Student: Which surface of ferrous iron transport protein A does this antibody Fv cover?

Target: MKRERLYTLRRCLAVSESVSLLSGVPEGCRVRVRRVCAGRGLSTRLYQMGIVPGEEVLVKHNNRGFIILEVKGAEISLSKGVASKIEIEYLPNCL

Starting Fv: VH: EVQLVQSGAEVKKPGASVKVSCKASGYTFTRYNAYWVRQAPGQGLEWIGEISFGRELANFNEKFKSRATLTVDTSTSTAYLELSSLRSEDTAVYYCARGMSFDYWGQGTLVTVSS VL: DIQMTQSPSSLSASVGDRVTITCKASQNMNNFRAWFQQKPGKAPKGLIRSDSTLESGVPSRFSGSGSGTDFTLTISSLQPEDFATYYCQQNYDYQSTFGQGTKVEIK

This is the structural model for those sequences.
Amino acid sequence: MKRERLYTLRRCLAVSESVSLLSGVPEGCRVRVRRVCAGRGLSTRLYQMGIVPGEEVLVKHNNRGFIILEVKGAEISLSKGVASKIEIEYLPNCL
Amino acid sequence: EVQLVQSGAEVKKPGASVKVSCKASGYTFTRYNAYWVRQAPGQGLEWIGEISFGRELANFNEKFKSRATLTVDTSTSTAYLELSSLRSEDTAVYYCARGMSFDYWGQGTLVTVSS
Amino acid sequence: DIQMTQSPSSLSASVGDRVTITCKASQNMNNFRAWFQQKPGKAPKGLIRSDSTLESGVPSRFSGSGSGTDFTLTISSLQPEDFATYYCQQNYDYQSTFGQGTKVEIK
């Protein structure tokens, strides 16, 4: 528990420098959530909407970081600020 | 077409280092982390590590962490694995793969470590 | 660290048989679980991701399931092209782990 929290914090401190964030994902790309780097309250809300590590999401719209995505069949809107706290990795067929 | 083309086979002596390259084409290189896996003759797949941008965001199998270095050169769309202090048990085919889904694999690079 | 135990390590089967391969993880995880097929001299090929999602072009006779620490690959009616080695794989917390493999041989 304590060791896992410290490792998570180190990864989150590195997120903005060298990793792919949901806020930058082009329309039509499917991605997998790697980590949610947000405070407890926001993370809980995102998790309840199905935005958790391991989950696949489809980005349907990206207007300069404002994201409309599909997860588990539901559409979800995220501000740029929120989408910039979500590390992802691209799934196939995103050129 | 997505392609991952690896450097050629290598023969090394114990204690040496080897550097394997993986040149990517047909996709946006920086969207997918490069993953490295090896397979000793007659054995299973063994994950070595992954890298996104530069060495500081590389993640490793603990077994290799002290001897492996992962780098990328985005200008040539090429990922690199360097393994130092080679031993005979490092004899294997080394693969690169694209992304956490491992959806495209390089052809493999045989590294033979023998005295 | 996550340990993966795949069983059986090998099996002999006939065309048409139902084959089940099981993978057990040392910790309770329920995401990023996948299955790969490898034929001699070739790189592995993805079959299943996220426990049960078939990769593009994979025949429907392949299926996957899992919960908790256990997940399985099932081939409902084995075909000649399915004789290969199968690996389970799991990603968790920036670590990736493969099972030791199951060689499926013709009886």

Tutor: A charged stretch of strands bearing R32, R34, R35, E87 and E89, plus neighbouring loops and helical R11. Binder residues are marked heavy or light, unmarked ones are the target's, and numbering runs sequentially along each chain. All structures and mutation effects here are computed, not measured.

Student: Does heavy D103->T + light R49->T + light S50->Q tighten or loosen the modelled complex?

Tutor: It loosens it. In the parent, the best design so far, light R49 forms a salt bridge with E56, light S50 hydrogen-bonds to R32 and E56, and heavy D103 rests against P92. Threonine cannot keep that bridge, which may matter, but this candidate has no reliable pose.

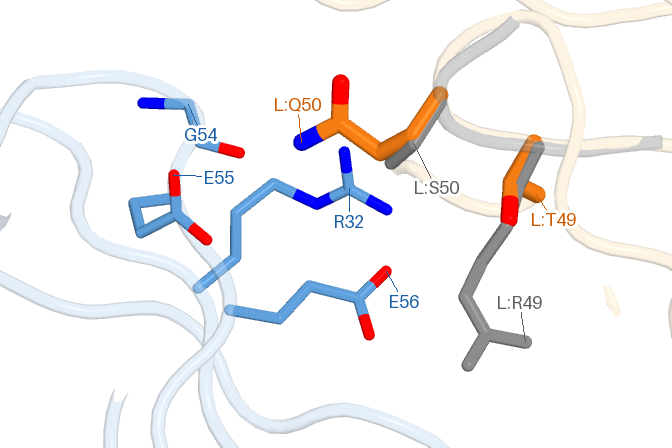
Light S50->Q + light R49->T overlaid on the parent's pose near R32, G54, E55 and E56, with old side chains gray, new ones orange and target residues blue. Dashes in these pictures mark polar contacts in a single prediction; a bond that most other predictions lack is treated as absent in the text.

Student: Would heavy Y35->R + heavy L57->G + light S50->N be preferred over the parent?

Tutor: No, the parent is predicted to bind better. The new contacts are uncertain, but glycine removes the side chain lying against R11 and S18, and the other mutations disturb hydrogen-bond partners of E89, R32 and E56.

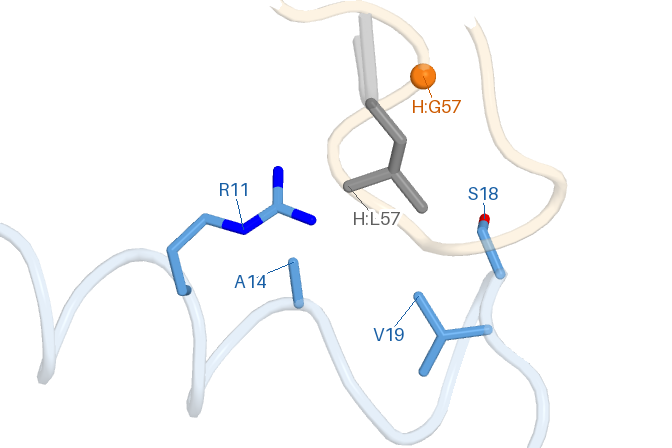
Heavy L57->G overlaid on the parent's pose near R11 and S18.

Student: After heavy Y32->W + heavy N59->T + light D93->W, does binding go down?

Tutor: Yes, predicted binding falls. Heavy Y32 touches Y90 and bonds to the L91 backbone, heavy N59 bonds to R11, and light D93 has no stable partner. The replacements may not reproduce those hydrogen bonds, though their placement is unresolved.

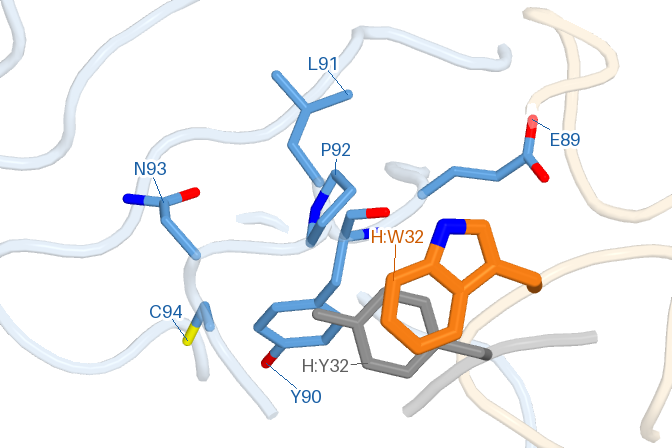
Heavy Y32->W beside Y90 and L91.

Student: How does heavy Y32->L + heavy R55->L + light Q95->G alter recognition?

Tutor: Predicted recognition improves, and this becomes the parent. In a shifted pose, heavy L32 trades Y90 and L91 for packing against E89 and L95. Heavy L55 meets E17 and S18, where arginine had no lasting contact, while light position 95 stays unengaged. The added packing may outweigh the hydrogen bonds to E89 lost by heavy N33 and heavy Y35.

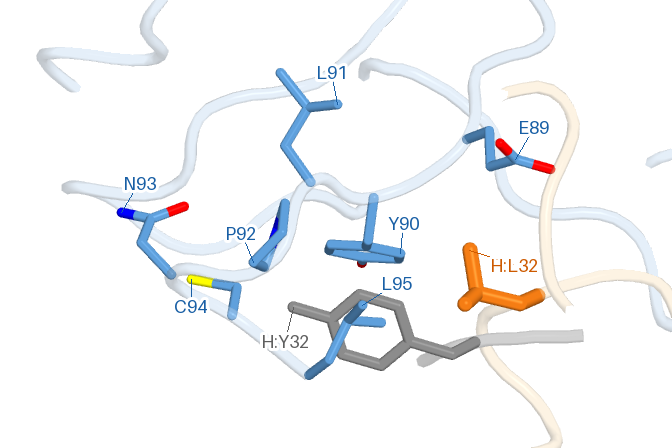
Heavy Y32->L beside E89, Y90 and L95.

Student: Does light R33->L + light S50->Y + light N91->D tighten the complex or loosen it?

Tutor: The modelled complex loosens greatly. Of the original residues, only light S50 holds the target steadily, through E56. The others might support the binder's loops, but without a dependable pose the cause stays open.

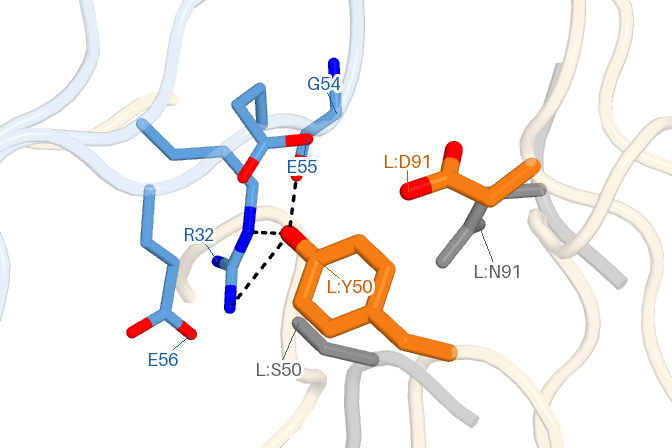
Light S50->Y + light N91->D with R32 and E56.

Student: Is heavy R98->I + light S50->Q + light Y94->D preferable to the parent?

Tutor: No, predictions favor the parent. Light Y94 lies against R11, R34 and R35 and bonds to R11 and E87; in the shifted pose, aspartate instead pairs with R3. Light Q50 leaves E56 for G54, and heavy I98 loses only glancing contacts. New salt bridges apparently do not compensate for the losses.

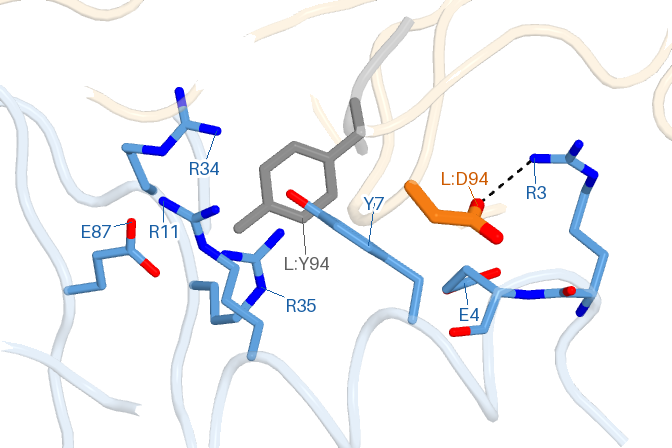
Light Y94->D with R3, R11, R34, R35 and E87.

Student: Does binding drop with heavy Y27->M + heavy Y35->D + heavy L55->W?

Tutor: Yes, sharply in the prediction, with no trustworthy pose. In the parent, heavy Y27 touches L95, heavy Y35 bonds to R34, and heavy L55 meets E17 and S18. Aspartate may be too short, or tryptophan too bulky.

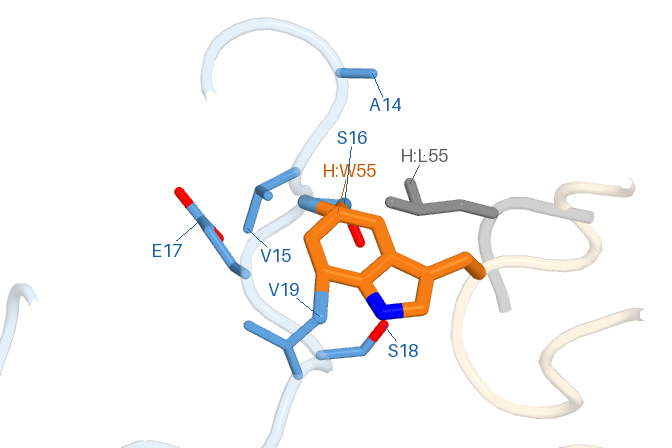
Heavy L55->W near E17, S18 and V19.

Student: What does heavy Y27->R + heavy L55->V + light S50->G do to recognition?

Tutor: Modelled recognition becomes far worse. Arginine brings charge toward nonpolar L95, valine shortens the reach toward E17 and S18, and glycine removes the hydroxyl serving E56. Any could contribute, as the new arrangement is uncertain.

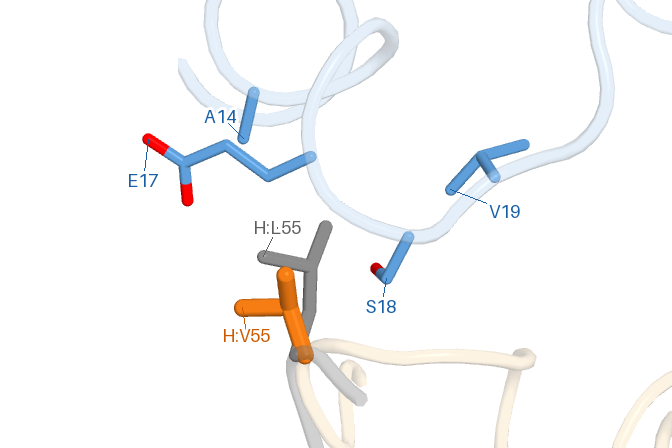
Heavy L55->V overlaid on the parent's pose near E17 and S18.

Student: Is the complex tighter or looser with heavy G54->D + heavy L55->I + light N30->H?

Tutor: Tighter in the model, so all three carry forward. Where glycine had no steady contact, heavy D54 hydrogen-bonds to S18 and touches V19, plausibly because a carboxylate suits serine's hydroxyl. Heavy I55 keeps E17 and trades S18 for R11, and light H30 settles against P53, which asparagine only grazed. Bonds to R3 also appear, while light N31 loses contacts.

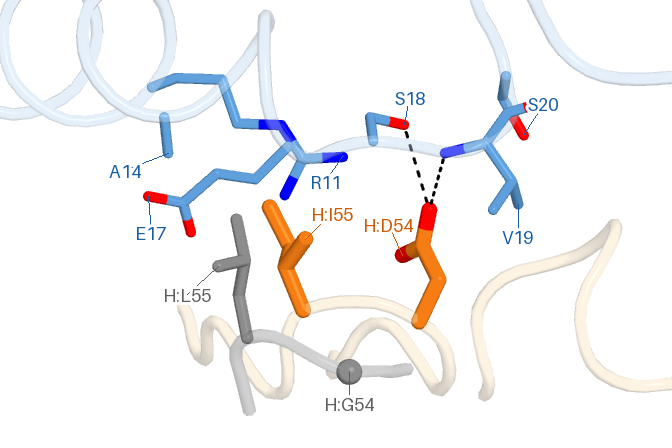
Heavy L55->I + heavy G54->D near R11, E17, S18 and V19.

Student: Would heavy L32->F + heavy N33->E + light R49->Y engage the target better than this parent?

Tutor: No, the parent is expected to bind far better. Tyrosine forfeits the salt bridge to E56, glutamate could repel nearby E89, and phenylalanine may crowd leucine's place against E89 and L95. No convincing pose separates these explanations.

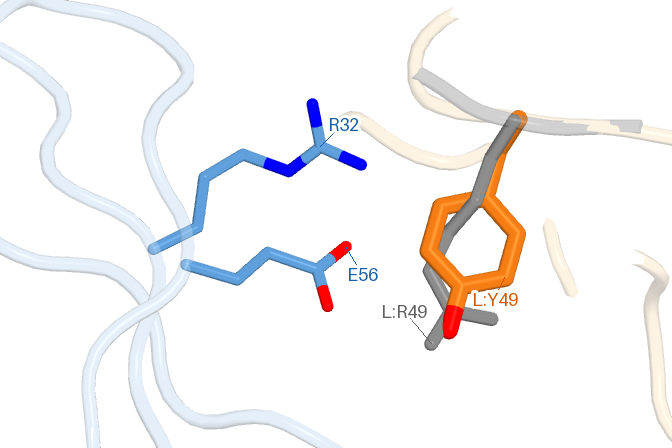
Light R49->Y overlaid on the parent's pose near R32 and E56.

Student: After heavy T28->G + heavy I55->Y + heavy M100->E, does binding fall?

Tutor: Yes, computed binding falls, and the pose moves. Heavy M100 spans R32, R34 and E89; glutamate pairs with R34 but sits near like-charged E89, suggesting that a neutral chain better suits this mixed patch. Heavy Y55 moves to V19 and S20, heavy D54 loses S18, and heavy G28 gives up a faint touch on L95.

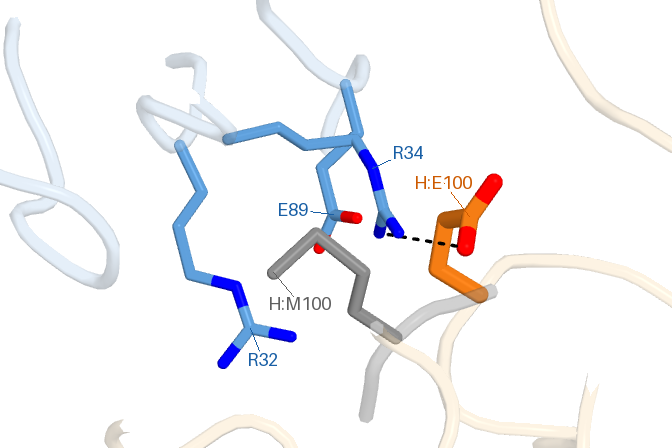
Heavy M100->E among R32, R34 and E89.

Student: How does recognition respond to heavy R31->M + heavy D54->L + heavy N59->L?

Tutor: It is predicted to worsen greatly. The parent's residues hydrogen-bond to the C94 backbone, S18 and R3, respectively. Nonpolar side chains are poor substitutes for such bonding, a likely cost, although the candidate cannot be placed reliably.

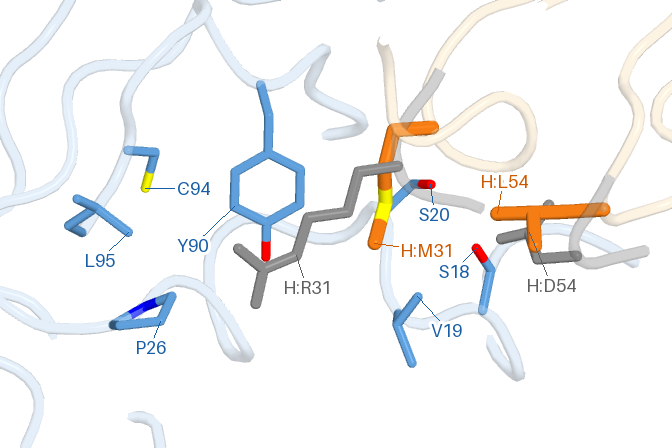
Heavy R31->M + heavy D54->L with S18, V19, Y90 and C94.

Student: Does heavy Y27->E + heavy I55->W + heavy L57->F tighten or loosen things?

Tutor: The predicted complex is much looser. Heavy E27 loses L95, and both new aromatics leave R11 for the S18 loop as the pose shifts. Heavy W55 gains a bond to S20, but heavy D54 loses S18 and heavy R31 loses C94. The bulk may displace these partners.

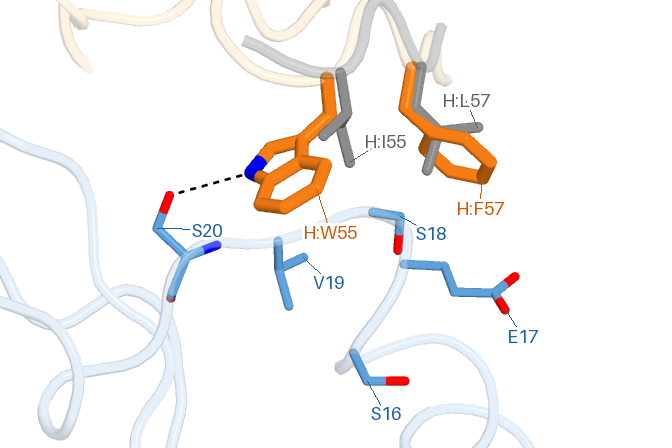
Heavy I55->W + heavy L57->F near S18 and S20, with the parent overlaid on the new pose.

Student: Would heavy I55->L + light F32->L + light S50->Y be preferred?

Tutor: Yes, it is predicted to bind better and becomes the parent. Heavy L55 exchanges R11 and E17 for S18, S20, L21 and E87. Light L32 moves from R32 to P53 and G54, while light Y50 lies against and hydrogen-bonds to R32, which serine only brushed. The shifted pose also restores bonding between heavy N33 and E89. Light Y50 appeared in an earlier losing candidate, so context seems to matter; perhaps the smaller light L32 makes room.

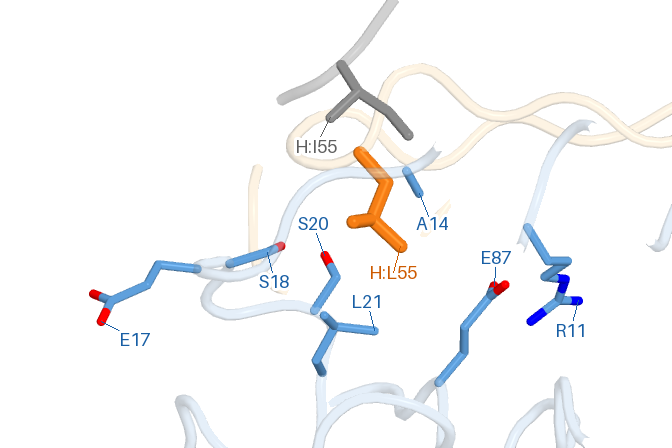
Heavy I55->L near S18, S20, L21 and E87.

Student: Does binding decline with heavy T28->N + heavy R31->H + heavy L32->Y?

Tutor: Yes, in the model it does. Heavy H31 keeps Y90 but loses the C94 bond, perhaps lacking arginine's reach. Heavy Y32 keeps E89, but neither it nor heavy N28 holds L95, and heavy N33 lets go of E89 as the pose shifts.

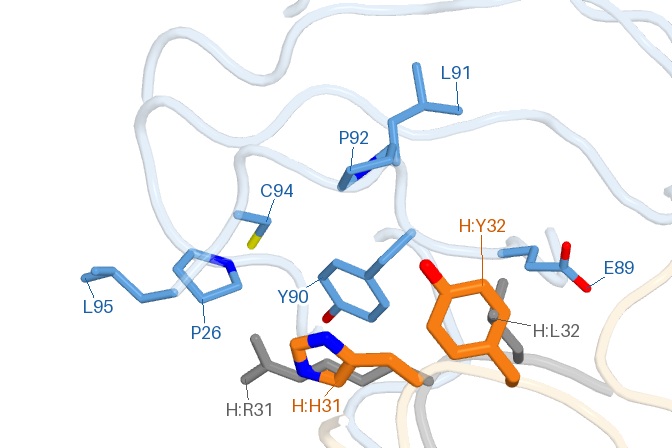
Heavy R31->H + heavy L32->Y beside E89, Y90, C94 and L95.

Student: Which design comes out best overall?

Tutor: The current parent, with a confident interface and far better predicted binding than the start. It carries heavy Y32->L + heavy G54->D + heavy R55->L + light N30->H + light F32->L + light S50->Y + light Q95->G.

Its sequence: VH: EVQLVQSGAEVKKPGASVKVSCKASGYTFTRLNAYWVRQAPGQGLEWIGEISFDLELANFNEKFKSRATLTVDTSTSTAYLELSSLRSEDTAVYYCARGMSFDYWGQGTLVTVSS VL: DIQMTQSPSSLSASVGDRVTITCKASQNMHNLRAWFQQKPGKAPKGLIRYDSTLESGVPSRFSGSGSGTDFTLTISSLQPEDFATYYCQQNYDYGSTFGQGTKVEIK

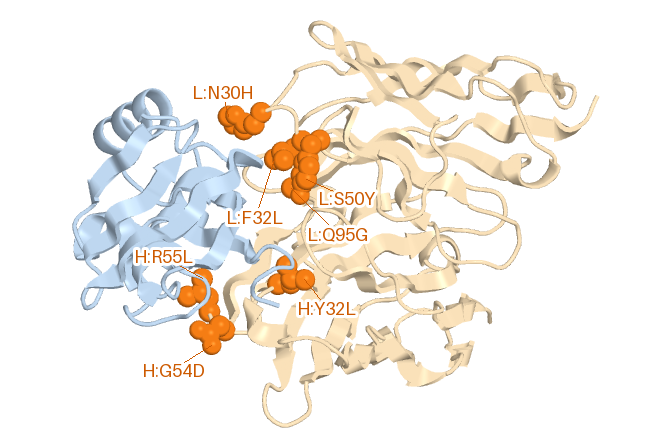
The final complex, with the target pale blue, the binder pale orange and side chains differing from the start as orange spheres.

Student: So what does this target want from a binder?

Tutor: The mutations come in groups, so individual roles are inferred. At the charged centre, predictions favor neutral, flexible heavy M100, hydrogen bonding to E89 from heavy N33 and heavy Y35, acidic heavy E50 against R34 and R35, and tyrosines at light 50 and light 94 against arginines. Around it, they favor long, polar heavy R31 for Y90 and C94, heavy D54 for S18, light H30 against P53, and leucine-sized packing at heavy 32, heavy 55 and light 32. They disfavor candidates with aromatics at heavy 55, acids near E89, charge at heavy 27 or heavy 35, or nonpolar replacements for the hydrogen bonders at heavy 31 and heavy 54.